# A nanobody against nucleoside 2-deoxyribosyltransferase, read mutant by mutant

We begin with two sequences, each numbered sequentially along its chain.

The target, nucleoside 2-deoxyribosyltransferase from Alphaproteobacteria: MKVYCVHSRAFDFRNAYYKPLAQLAKATGHTFIFPHEQEDAVQNSQDIIRSCDLVVAEVSFPSIGMGIEIGWAHAYGKPIVAIFRQNANLSSSLHIITNDIHSYADPEEIASIVAPFLE

The starting nanobody, our first template: EVQLVESGGGLVEAGGSLRLSCVASGLTSDDYAMAWFRQVPGQEREFVSHILLKYDLTYYADSVKGRFTISRDNAKNAMYLQMNELKPDDTAVYYCAARSLRIPRGGQRELKYFWGQGTQVTVSS

Predicted complex (target, then binder):
């Protein structure tokens, strides 16, 4: 599978979001797209999202860019798994786009939340 | 129904080692994550380590990396936590936990842990 990882830049996403997912990617052989892994952000994320099989979205810290990417994923009919920190305030509009909305207490739990969606 | 039985807790001096065991029953497949959590009274339960059984993939909290090792025995549906270089700060009740990796159908889906009863680990200085 090809998985696109949506998130805001308002937190330590490299260690708290990319790292546990990168370990899952290595173990399963699936391709995960980490749009801010390099210093330069991934270009043309709309086309990349259109070609993905799954979108994972870390939604604890809302941003306009994240909302646009989630909107594209929803419009393209992509499965969306939203994950959030237990104490985060979620947008009420998330339930319009997905029923797969799951909280976590520790970033290392993210892998066990995402793994069921990889087949 | 998934049931979890921990063993191997006890009293140990700082710098020592313990091996915790968790025997699981009711696991009908490897579609589970098995985990260790710990709790000091008056504090929230803290993640220690987990293993995704299907992928044999392990994760560790930063506070235990390099000192603790999670492993499993597929034939016995058992999970182990080898705890080395123990510190007084590792003193807690340790819980075995399991989470299904299968997606429940219906409205809002909830991924819940099954919990064991806990085993006390005490590290003296």
């Amino acid at each position: 599978m090809k998985v696109y990882c949506v998130h805001s830049r308002a937190f330590d996403f490299r260690n708290a979001y990319y790292k546990p997912l990168a370990q899952l990617a290595k173990a399963t052989g699936h391709t995960f797209i980490f749009p801010h892994e390099q210093e330069d952000a991934v270009q043309n994320s709309q086309d990349i999202i259109r070609s993905c099989d799954l979108v994972v979205a870390e939604v604890s810290f809302p941003s306009i860019g994240m909302g646009i990417e989630i909107g594209w994923a929803h419009a393209y009919g992509k499965p969306i798994v939203a994950i959030f920190r237990q104490n985060a305030n979620l947008s009420s509009s998330l339930h319009i786009i997905t029923n797969d909305i799951h909280s976590y207490a520790d970033p290392e739990e993210i892998a066990s939340i995402v793994a069921p969606f990889l087949e | 129904e998934v049931q979890l039985v921990e063993s191997g807790g006890g009293l140990v001096e700082a710098g020592g080692s313990l091996r915790l065991s968790c025997v699981a029953s009711g696991l009908t497949s490897d579609d589970y994550a098995m985990a260790w959590f710990r709790q000091v009274p008056g504090q929230e339960r803290e993640f220690v380590s987990h293993i995704l059984l299907k992928y044999d993939l392990t994760y560790y909290a930063d506070s235990v990396k390099g000192r603790f090792t999670i492993s499993r025995d597929n034939a016995k549906n058992a999970m182990y936590l080898q705890m080395n270089e123990l510190k007084p700060d590792d003193t807690a009740v340790y819980y075995c936990a399991a989470r299904s990796l299968r997606i429940p159908r219906g409205g809002q889906r909830e991924l819940k842990y099954f919990w064991g009863q806990g085993t006390q680990v005490t590290v003296s200085s």

Every pose and every binding outcome in this talk is computed from modelled complexes; none is measured.

## The site

The target offers two helical stretches, one around Pro20 to Thr28 and one around Glu108 to Phe117, plus a strand edge at Asp100 to Ser103. Small and apolar residues such as Leu24, Ala27 and Ala111 sit near acidic ones: Asp100, Asp106, Glu108 and Glu109.

In the starting nanobody, CDR2 covers the helices. Leu52 packs against Ala111 and Ser112, Tyr55 against Thr28, and Leu57 against Gln23, Leu24 and Ala27, while the His50 side chain hydrogen-bonds to the backbone of Glu108. In CDR3, Arg99 pairs with Glu109, Arg109 pairs with Asp100, and Leu111 packs on His102 and Ile113.

Each mutant is compared with the template, meaning the best design so far.

## Tyr55 to Glu, Leu111 to Ile

With Tyr55 to Glu and Leu111 to Ile together, the mutant is expected to be a much weaker binder, and the template stays. Tyr55 packs on target Thr28, and Leu111 on His102 and Ile113. The model gives no reliable pose for the mutant, so its new contacts can't be read. One plausible reason is that glutamate brings a charge and loses the aromatic ring that rests on Thr28.

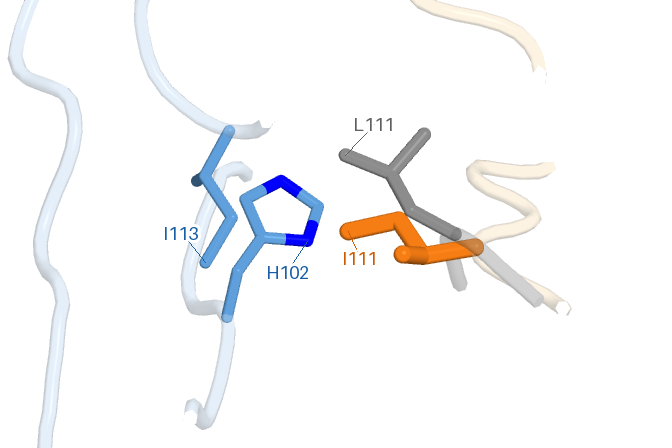
Leu111 to Ile laid onto the earlier design's pose, with target His102 and Ile113; old side chain gray, new one orange, target residues blue. Only one of the repeated predictions is pictured each time, with dashes for its possible hydrogen bonds; only those that persist from model to model count as bonds in the text.

## Tyr55 to Pro, Leu57 to Gln

Tyr55 to Pro joins Leu57 to Gln, and this mutant ranks far worse; we keep the template. Leu57 normally packs among target Gln23, Leu24 and Ala27. Glutamine is polar, which probably suits the apolar part of that patch poorly. Again the predicted pose is too uncertain to show what replaces the old contacts.

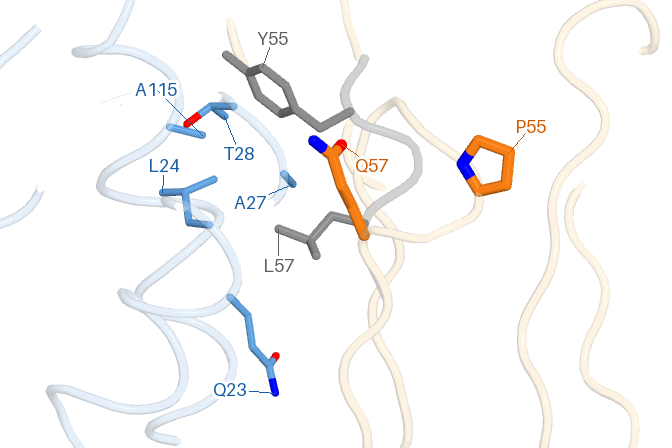
Leu57 to Gln and Tyr55 to Pro laid onto the earlier design's pose, with target Gln23, Leu24, Ala27, Thr28 and Ala115.

## Leu52 to Gly, Leu101 to Tyr

Leu52 to Gly and Leu101 to Tyr are predicted to weaken binding severely, so the template is unchanged. Leu52 packs on target Ala111 and Ser112, and Leu101 on Ser112. Glycine has no side chain to fill the space Leu52 leaves, which may be part of the loss. The modelled pose isn't trustworthy enough to say what Tyr101 does.

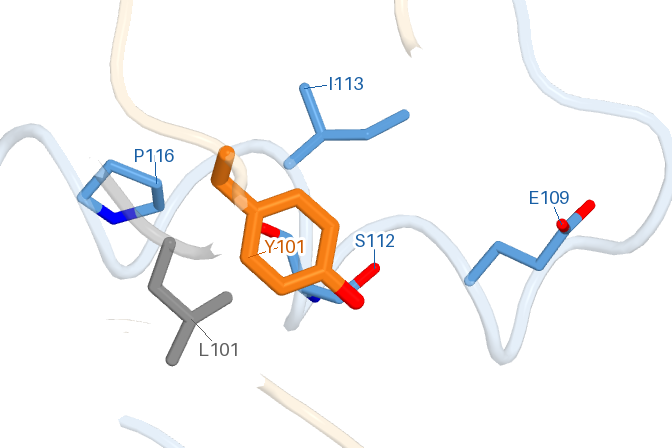
Leu101 to Tyr laid onto the earlier design's pose, with target Glu109, Ser112, Ile113 and Pro116.

## Leu52 to Tyr, Leu57 to Val

For Leu52 to Tyr with Leu57 to Val, predicted affinity is far lower, and the template holds. Both leucines pack on the target's helices, Leu52 at Ala111 and Ser112, Leu57 at Gln23, Leu24 and Ala27. Tyrosine is bulkier than leucine and valine smaller, so both fits are probably disturbed. No dependable pose exists to check this.

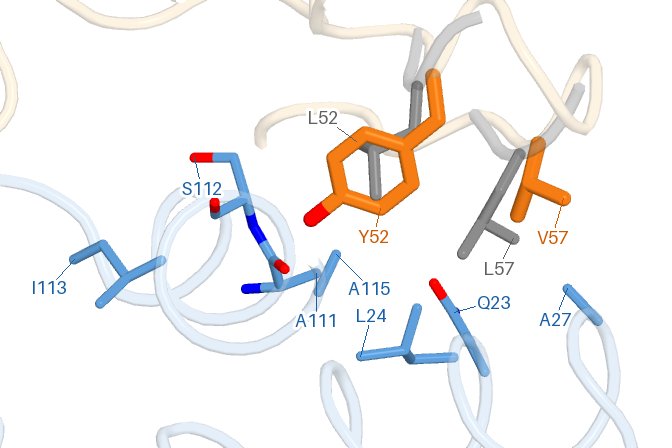
Leu57 to Val and Leu52 to Tyr laid onto the earlier design's pose, with target Gln23, Leu24, Ala27, Ala111, Ser112, Ile113 and Ala115.

## Asp31 to Ile, Leu57 to Phe

Asp31 to Ile, in CDR1, comes with Leu57 to Phe. The mutant ranks worse, and the template remains. Asp31 has no steady contact with the target, whereas Leu57 packs on Gln23, Leu24 and Ala27. Phenylalanine is still apolar but larger, and its bulk may not fit there. The pose is uncertain, so this stays a guess.

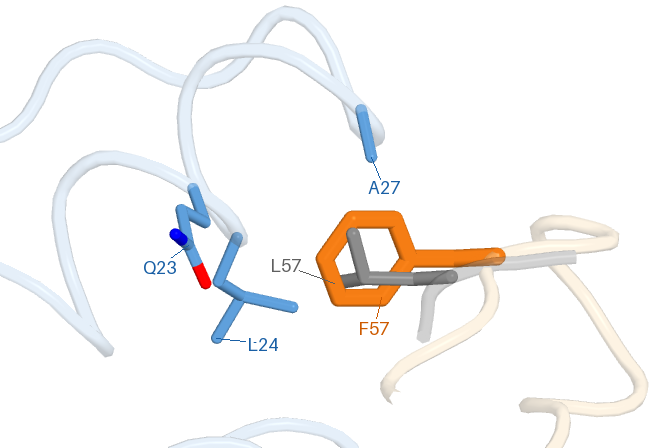
Leu57 to Phe, with target Gln23, Leu24 and Ala27.

## His50 to Arg, Arg99 to Tyr, Glu110 to Arg

Three substitutions arrive together: His50 to Arg, Arg99 to Tyr and Glu110 to Arg. This mutant is expected to be a much stronger binder and becomes the template.

Arg50 keeps the hydrogen bond to the backbone of target Glu108, packs on Glu108 and Glu109, and adds a salt bridge with Asp106. Tyr99 gives up the old salt bridge with Glu109 but still hydrogen-bonds to Ser112. Arg110 makes only marginal contact with Gln86 and Ser103. A positive charge at 50 plausibly suits this acidic patch, though the three changes can't be separated.

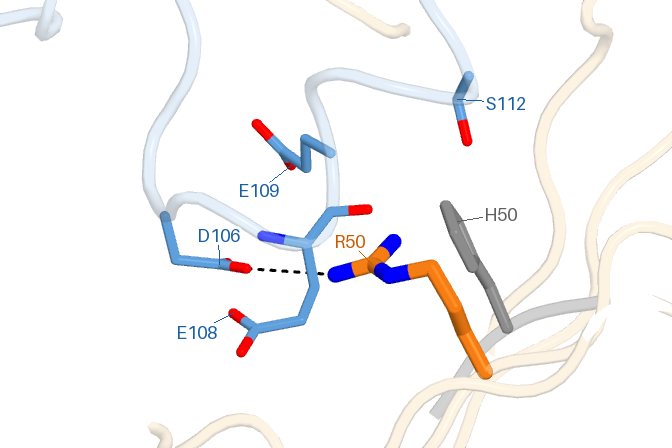
His50 to Arg, with target Asp106, Glu108, Glu109 and Ser112.

## Tyr99 to Asn, Ile103 to Ser

Tyr99 to Asn and Ile103 to Ser give a mutant that ranks better, and it becomes the template. That is surprising on local contacts alone: Asn99 hardly meets target Ser112, where Tyr99 packed and hydrogen-bonded, and Ser103 loses the packing on His102 and Ile113. Elsewhere, the backbones of Thr58 and Gly106 gain hydrogen bonds to Gln23 and Asp100. Those may help, but the contacts don't settle the matter.

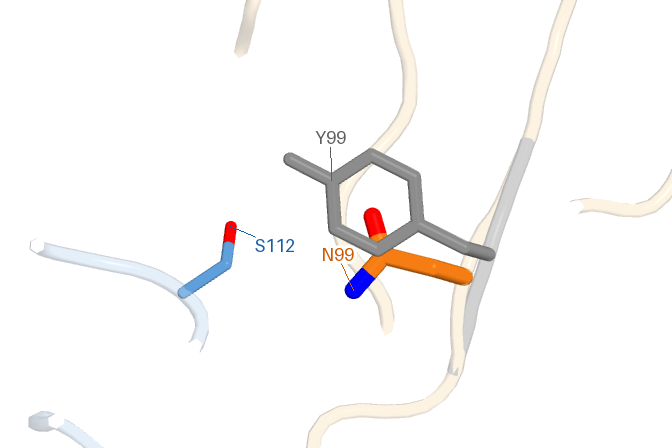
Tyr99 to Asn, with target Ser112.

## Arg50 to Leu, Tyr113 to Ile

Arg50 to Leu plus Tyr113 to Ile is predicted to weaken binding, so the template carries on. In the template, Arg50 hydrogen-bonds to the backbone of Glu108 and packs on Glu109, while Tyr113 hydrogen-bonds to Glu109. Leu50 packs on Ser112 instead, Ile113 finds no steady partner, and the whole pose shifts. Apolar side chains can't replace those polar contacts, a likely cost here.

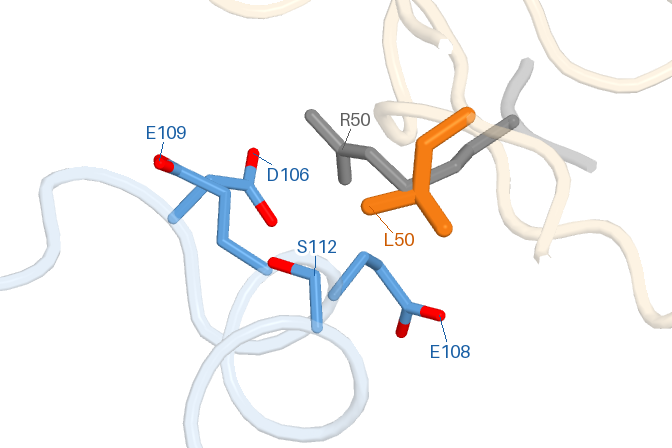
Arg50 to Leu, with target Asp106, Glu108, Glu109 and Ser112.

## Gly107 to Pro, Tyr113 to Lys

With Gly107 to Pro and Tyr113 to Lys, predicted affinity is much lower; the template stays. Gly107 shares a backbone-to-backbone hydrogen bond with target Asn99, and Pro107 loses it. The neighbouring Gly106 bond to Asp100 goes too. Lys113 only grazes Glu109, despite its opposite charge. Proline's stiffer backbone may disrupt this stretch of CDR3.

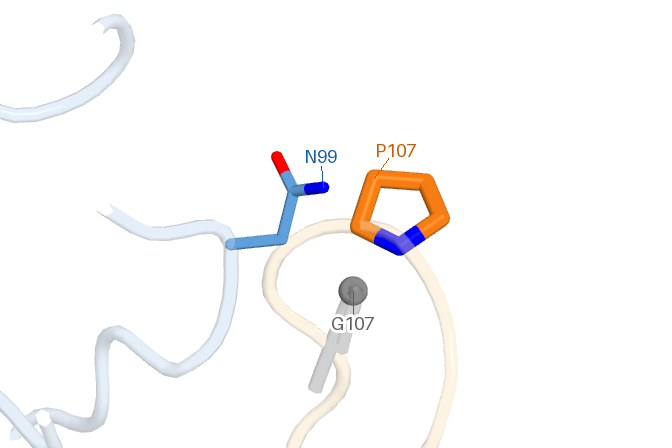
Gly107 to Pro, with target Asn99.

## Tyr55 to Leu, Arg109 to Ser

The mutant with Tyr55 to Leu and Arg109 to Ser is expected to be a weaker binder, and the template is kept. Leu55 still packs on Thr28 but, being apolar, can't keep Tyr55's hydrogen bond to Glu119, which may count against it. Ser109 retains backbone bonding to the strand, at Ile101 and Ser103, and gains a hydrogen bond to His102.

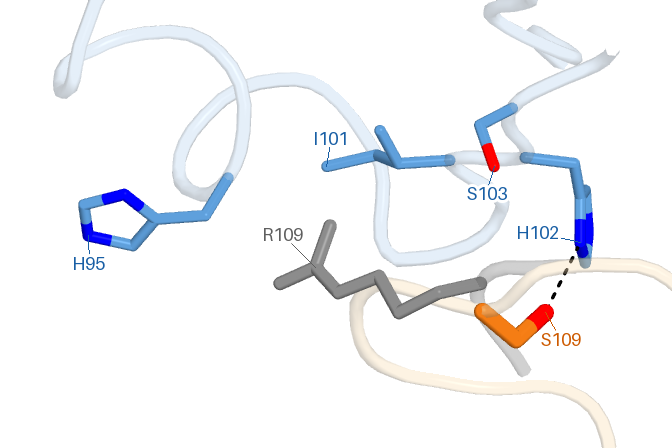
Arg109 to Ser, with target His95, Ile101, His102 and Ser103.

## Arg50 to Gly, Gly106 to Ile

Arg50 to Gly and Gly106 to Ile make a mutant that ranks far worse, leaving the template in place. Gly50 has no side chain, so the contacts with Glu108 and Glu109 vanish, a probable source of loss. Ile106 drops the backbone hydrogen bond to Asp100. Tyr113 moves its hydrogen bond from Glu109 to Glu108.

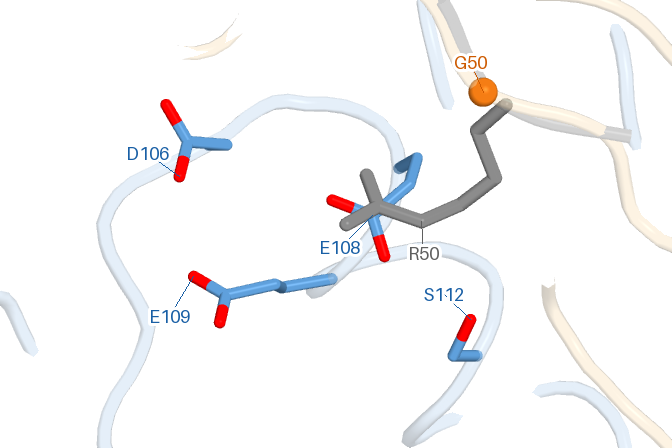
Arg50 to Gly, with target Asp106, Glu108, Glu109 and Ser112.

## Gln108 to Leu, Arg109 to Ile, Tyr113 to His

Gln108 to Leu, Arg109 to Ile and Tyr113 to His together are predicted to weaken binding, and the template survives. Yet Leu108 gains packing on target Phe84 and Ile101, in exchange for a backbone hydrogen bond to His102, and Ile109 packs on His102. His113 only brushes Glu109, so the lost tyrosine hydrogen bond may outweigh the gains.

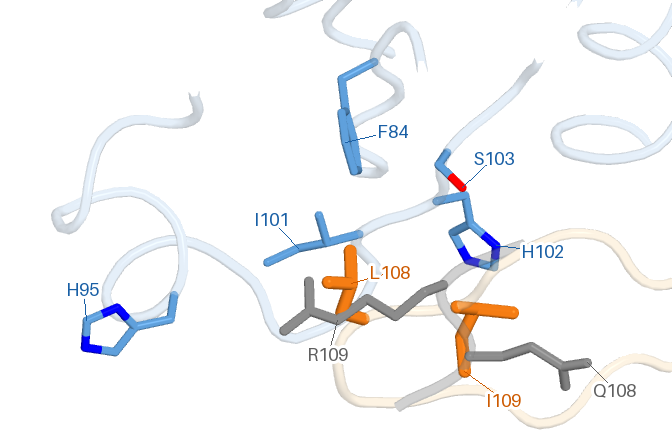
Arg109 to Ile and Gln108 to Leu, with target Phe84, His95, Ile101, His102 and Ser103.

## Leu52 to Arg, Gly106 to Asn, Arg109 to Ser

For Leu52 to Arg, Gly106 to Asn and Arg109 to Ser, predicted affinity falls far below the template's, and the template stays. Leu52 packs on Ala111, where a long charged side chain is probably unwelcome. The model commits to no clear pose, so the fate of the hydrogen bonds from 106 and 109 is unknown.

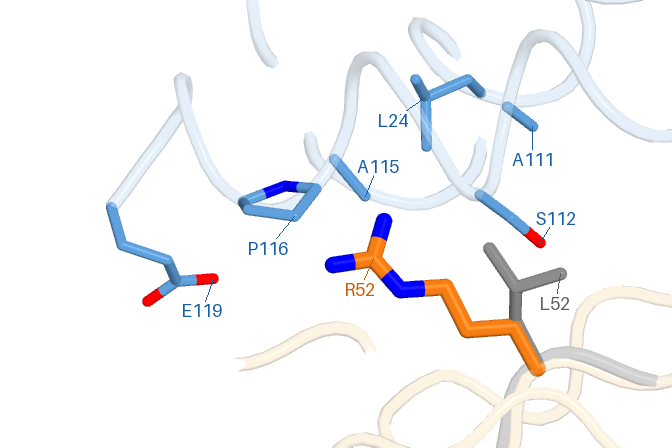
Leu52 to Arg laid onto the earlier design's pose, with target Leu24, Ala111, Ser112, Ala115, Pro116 and Glu119.

## Ala33 to Gly, Leu52 to Val

Ala33 to Gly, in CDR1, and Leu52 to Val look conservative, but the mutant ranks far worse and isn't adopted. Ala33 only skims Ser112, while Leu52 packs on Ala111. Both substitutions remove apolar bulk, which may leave the contact underfilled. Here too, the pose is too vague to confirm it.

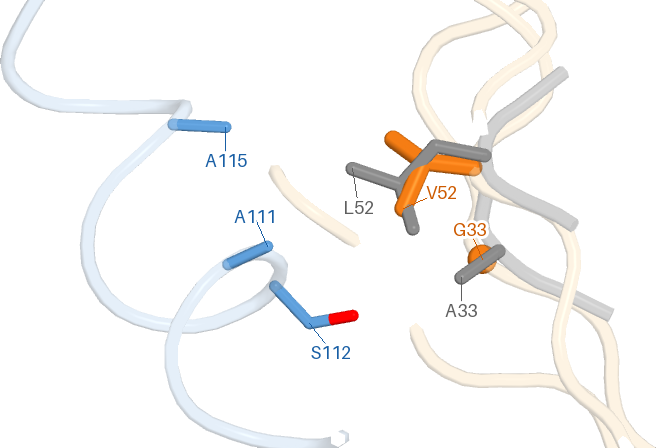
Leu52 to Val and Ala33 to Gly, with target Ala111, Ser112 and Ala115.

## Ser103 to Val, Gln108 to Ile

Ser103 to Val with Gln108 to Ile is predicted to strengthen binding, and this mutant becomes the template. Ile108 packs on Phe84, His95 and Ile101, and Val103 on His102, where Ser103 had no steady contact. Apolar side chains plausibly suit this patch. The backbone bond from 108 to His102 is lost, but Arg105 now forms a salt bridge with Asp100.

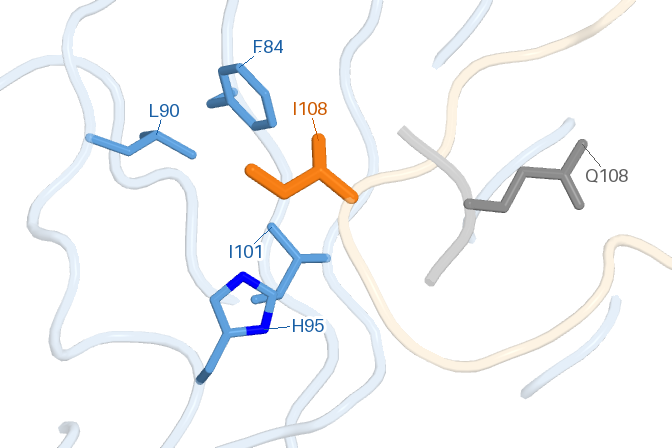
Gln108 to Ile, the old binder laid onto the new pose, with target Phe84, Leu90, His95 and Ile101.

## Gly107 to Lys, Leu111 to Phe

With Gly107 to Lys and Leu111 to Phe, predicted affinity is about the same, so the template stays. Phe111, larger than leucine, adds His102 and Ser112 to the existing contacts with Glu109 and Ile113. Lys107 touches the target only lightly. Arg109 gains a salt bridge with Asp100, but Val103 and Tyr55 lose packing, so gains and losses may roughly cancel.

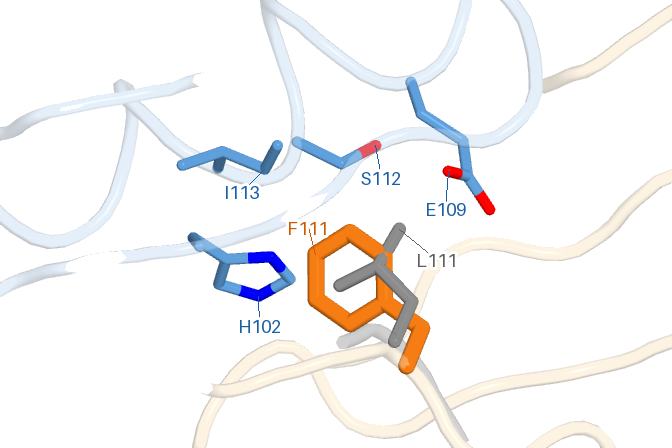
Leu111 to Phe, with target His102, Glu109, Ser112 and Ile113.

## The final design

The overall best is the mutant that brought in Val103 and Ile108. It also carries Arg50, Asn99 and Arg110, and is expected to be a much stronger binder than the starting nanobody.

The final nanobody: EVQLVESGGGLVEAGGSLRLSCVASGLTSDDYAMAWFRQVPGQEREFVSRILLKYDLTYYADSVKGRFTISRDNAKNAMYLQMNELKPDDTAVYYCAANSLRVPRGGIRRLKYFWGQGTQVTVSS

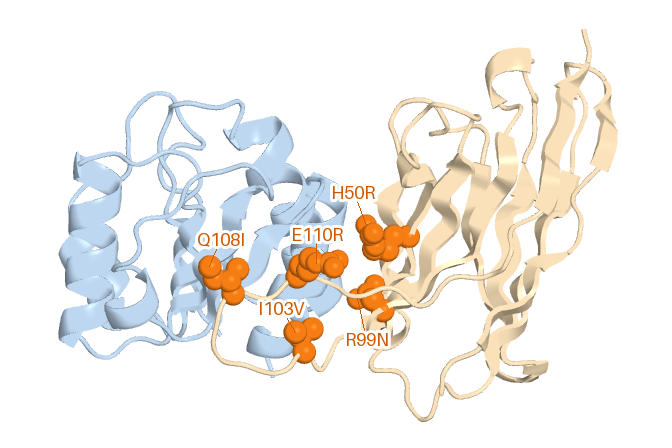
The whole final complex, target pale blue and binder pale orange, with the side chains that differ from the start as orange spheres.

## What this target wants from a binder

Substitutions always came in groups, so these lessons are what the predictions favor, not proven single effects.

Against the helices, they favor leucine at 52 and 57. Every replacement tried, whether smaller, larger, polar or charged, sits in a mutant that ranks worse. Tyrosine at 55 is also favored, since it packs on Thr28 and can hydrogen-bond to Glu119.

Facing the acidic patch, position 50 seems to want a long, positively charged side chain that reaches Glu108 and Glu109; leucine and glycine both appear in weaker predicted binders. Tyrosine at 113 complements it by hydrogen-bonding to Glu109.

Along the strand, an apolar residue at 108 can pack on Phe84 and Ile101. Isoleucine appears in a better mutant and leucine in a worse one, but their companions differ. Arginine at 109 is best kept, as is glycine at 106. At 107, proline looks risky, while lysine seems tolerable. At 111, leucine works and phenylalanine looks equivalent.

Positions 99 and 103 are less clear, because predicted binding improved even as contacts there shrank. Overall, avoid trimming or charging the leucine contacts, stripping polar groups from the acidic patch, or stiffening the CDR3 backbone where it meets the strand.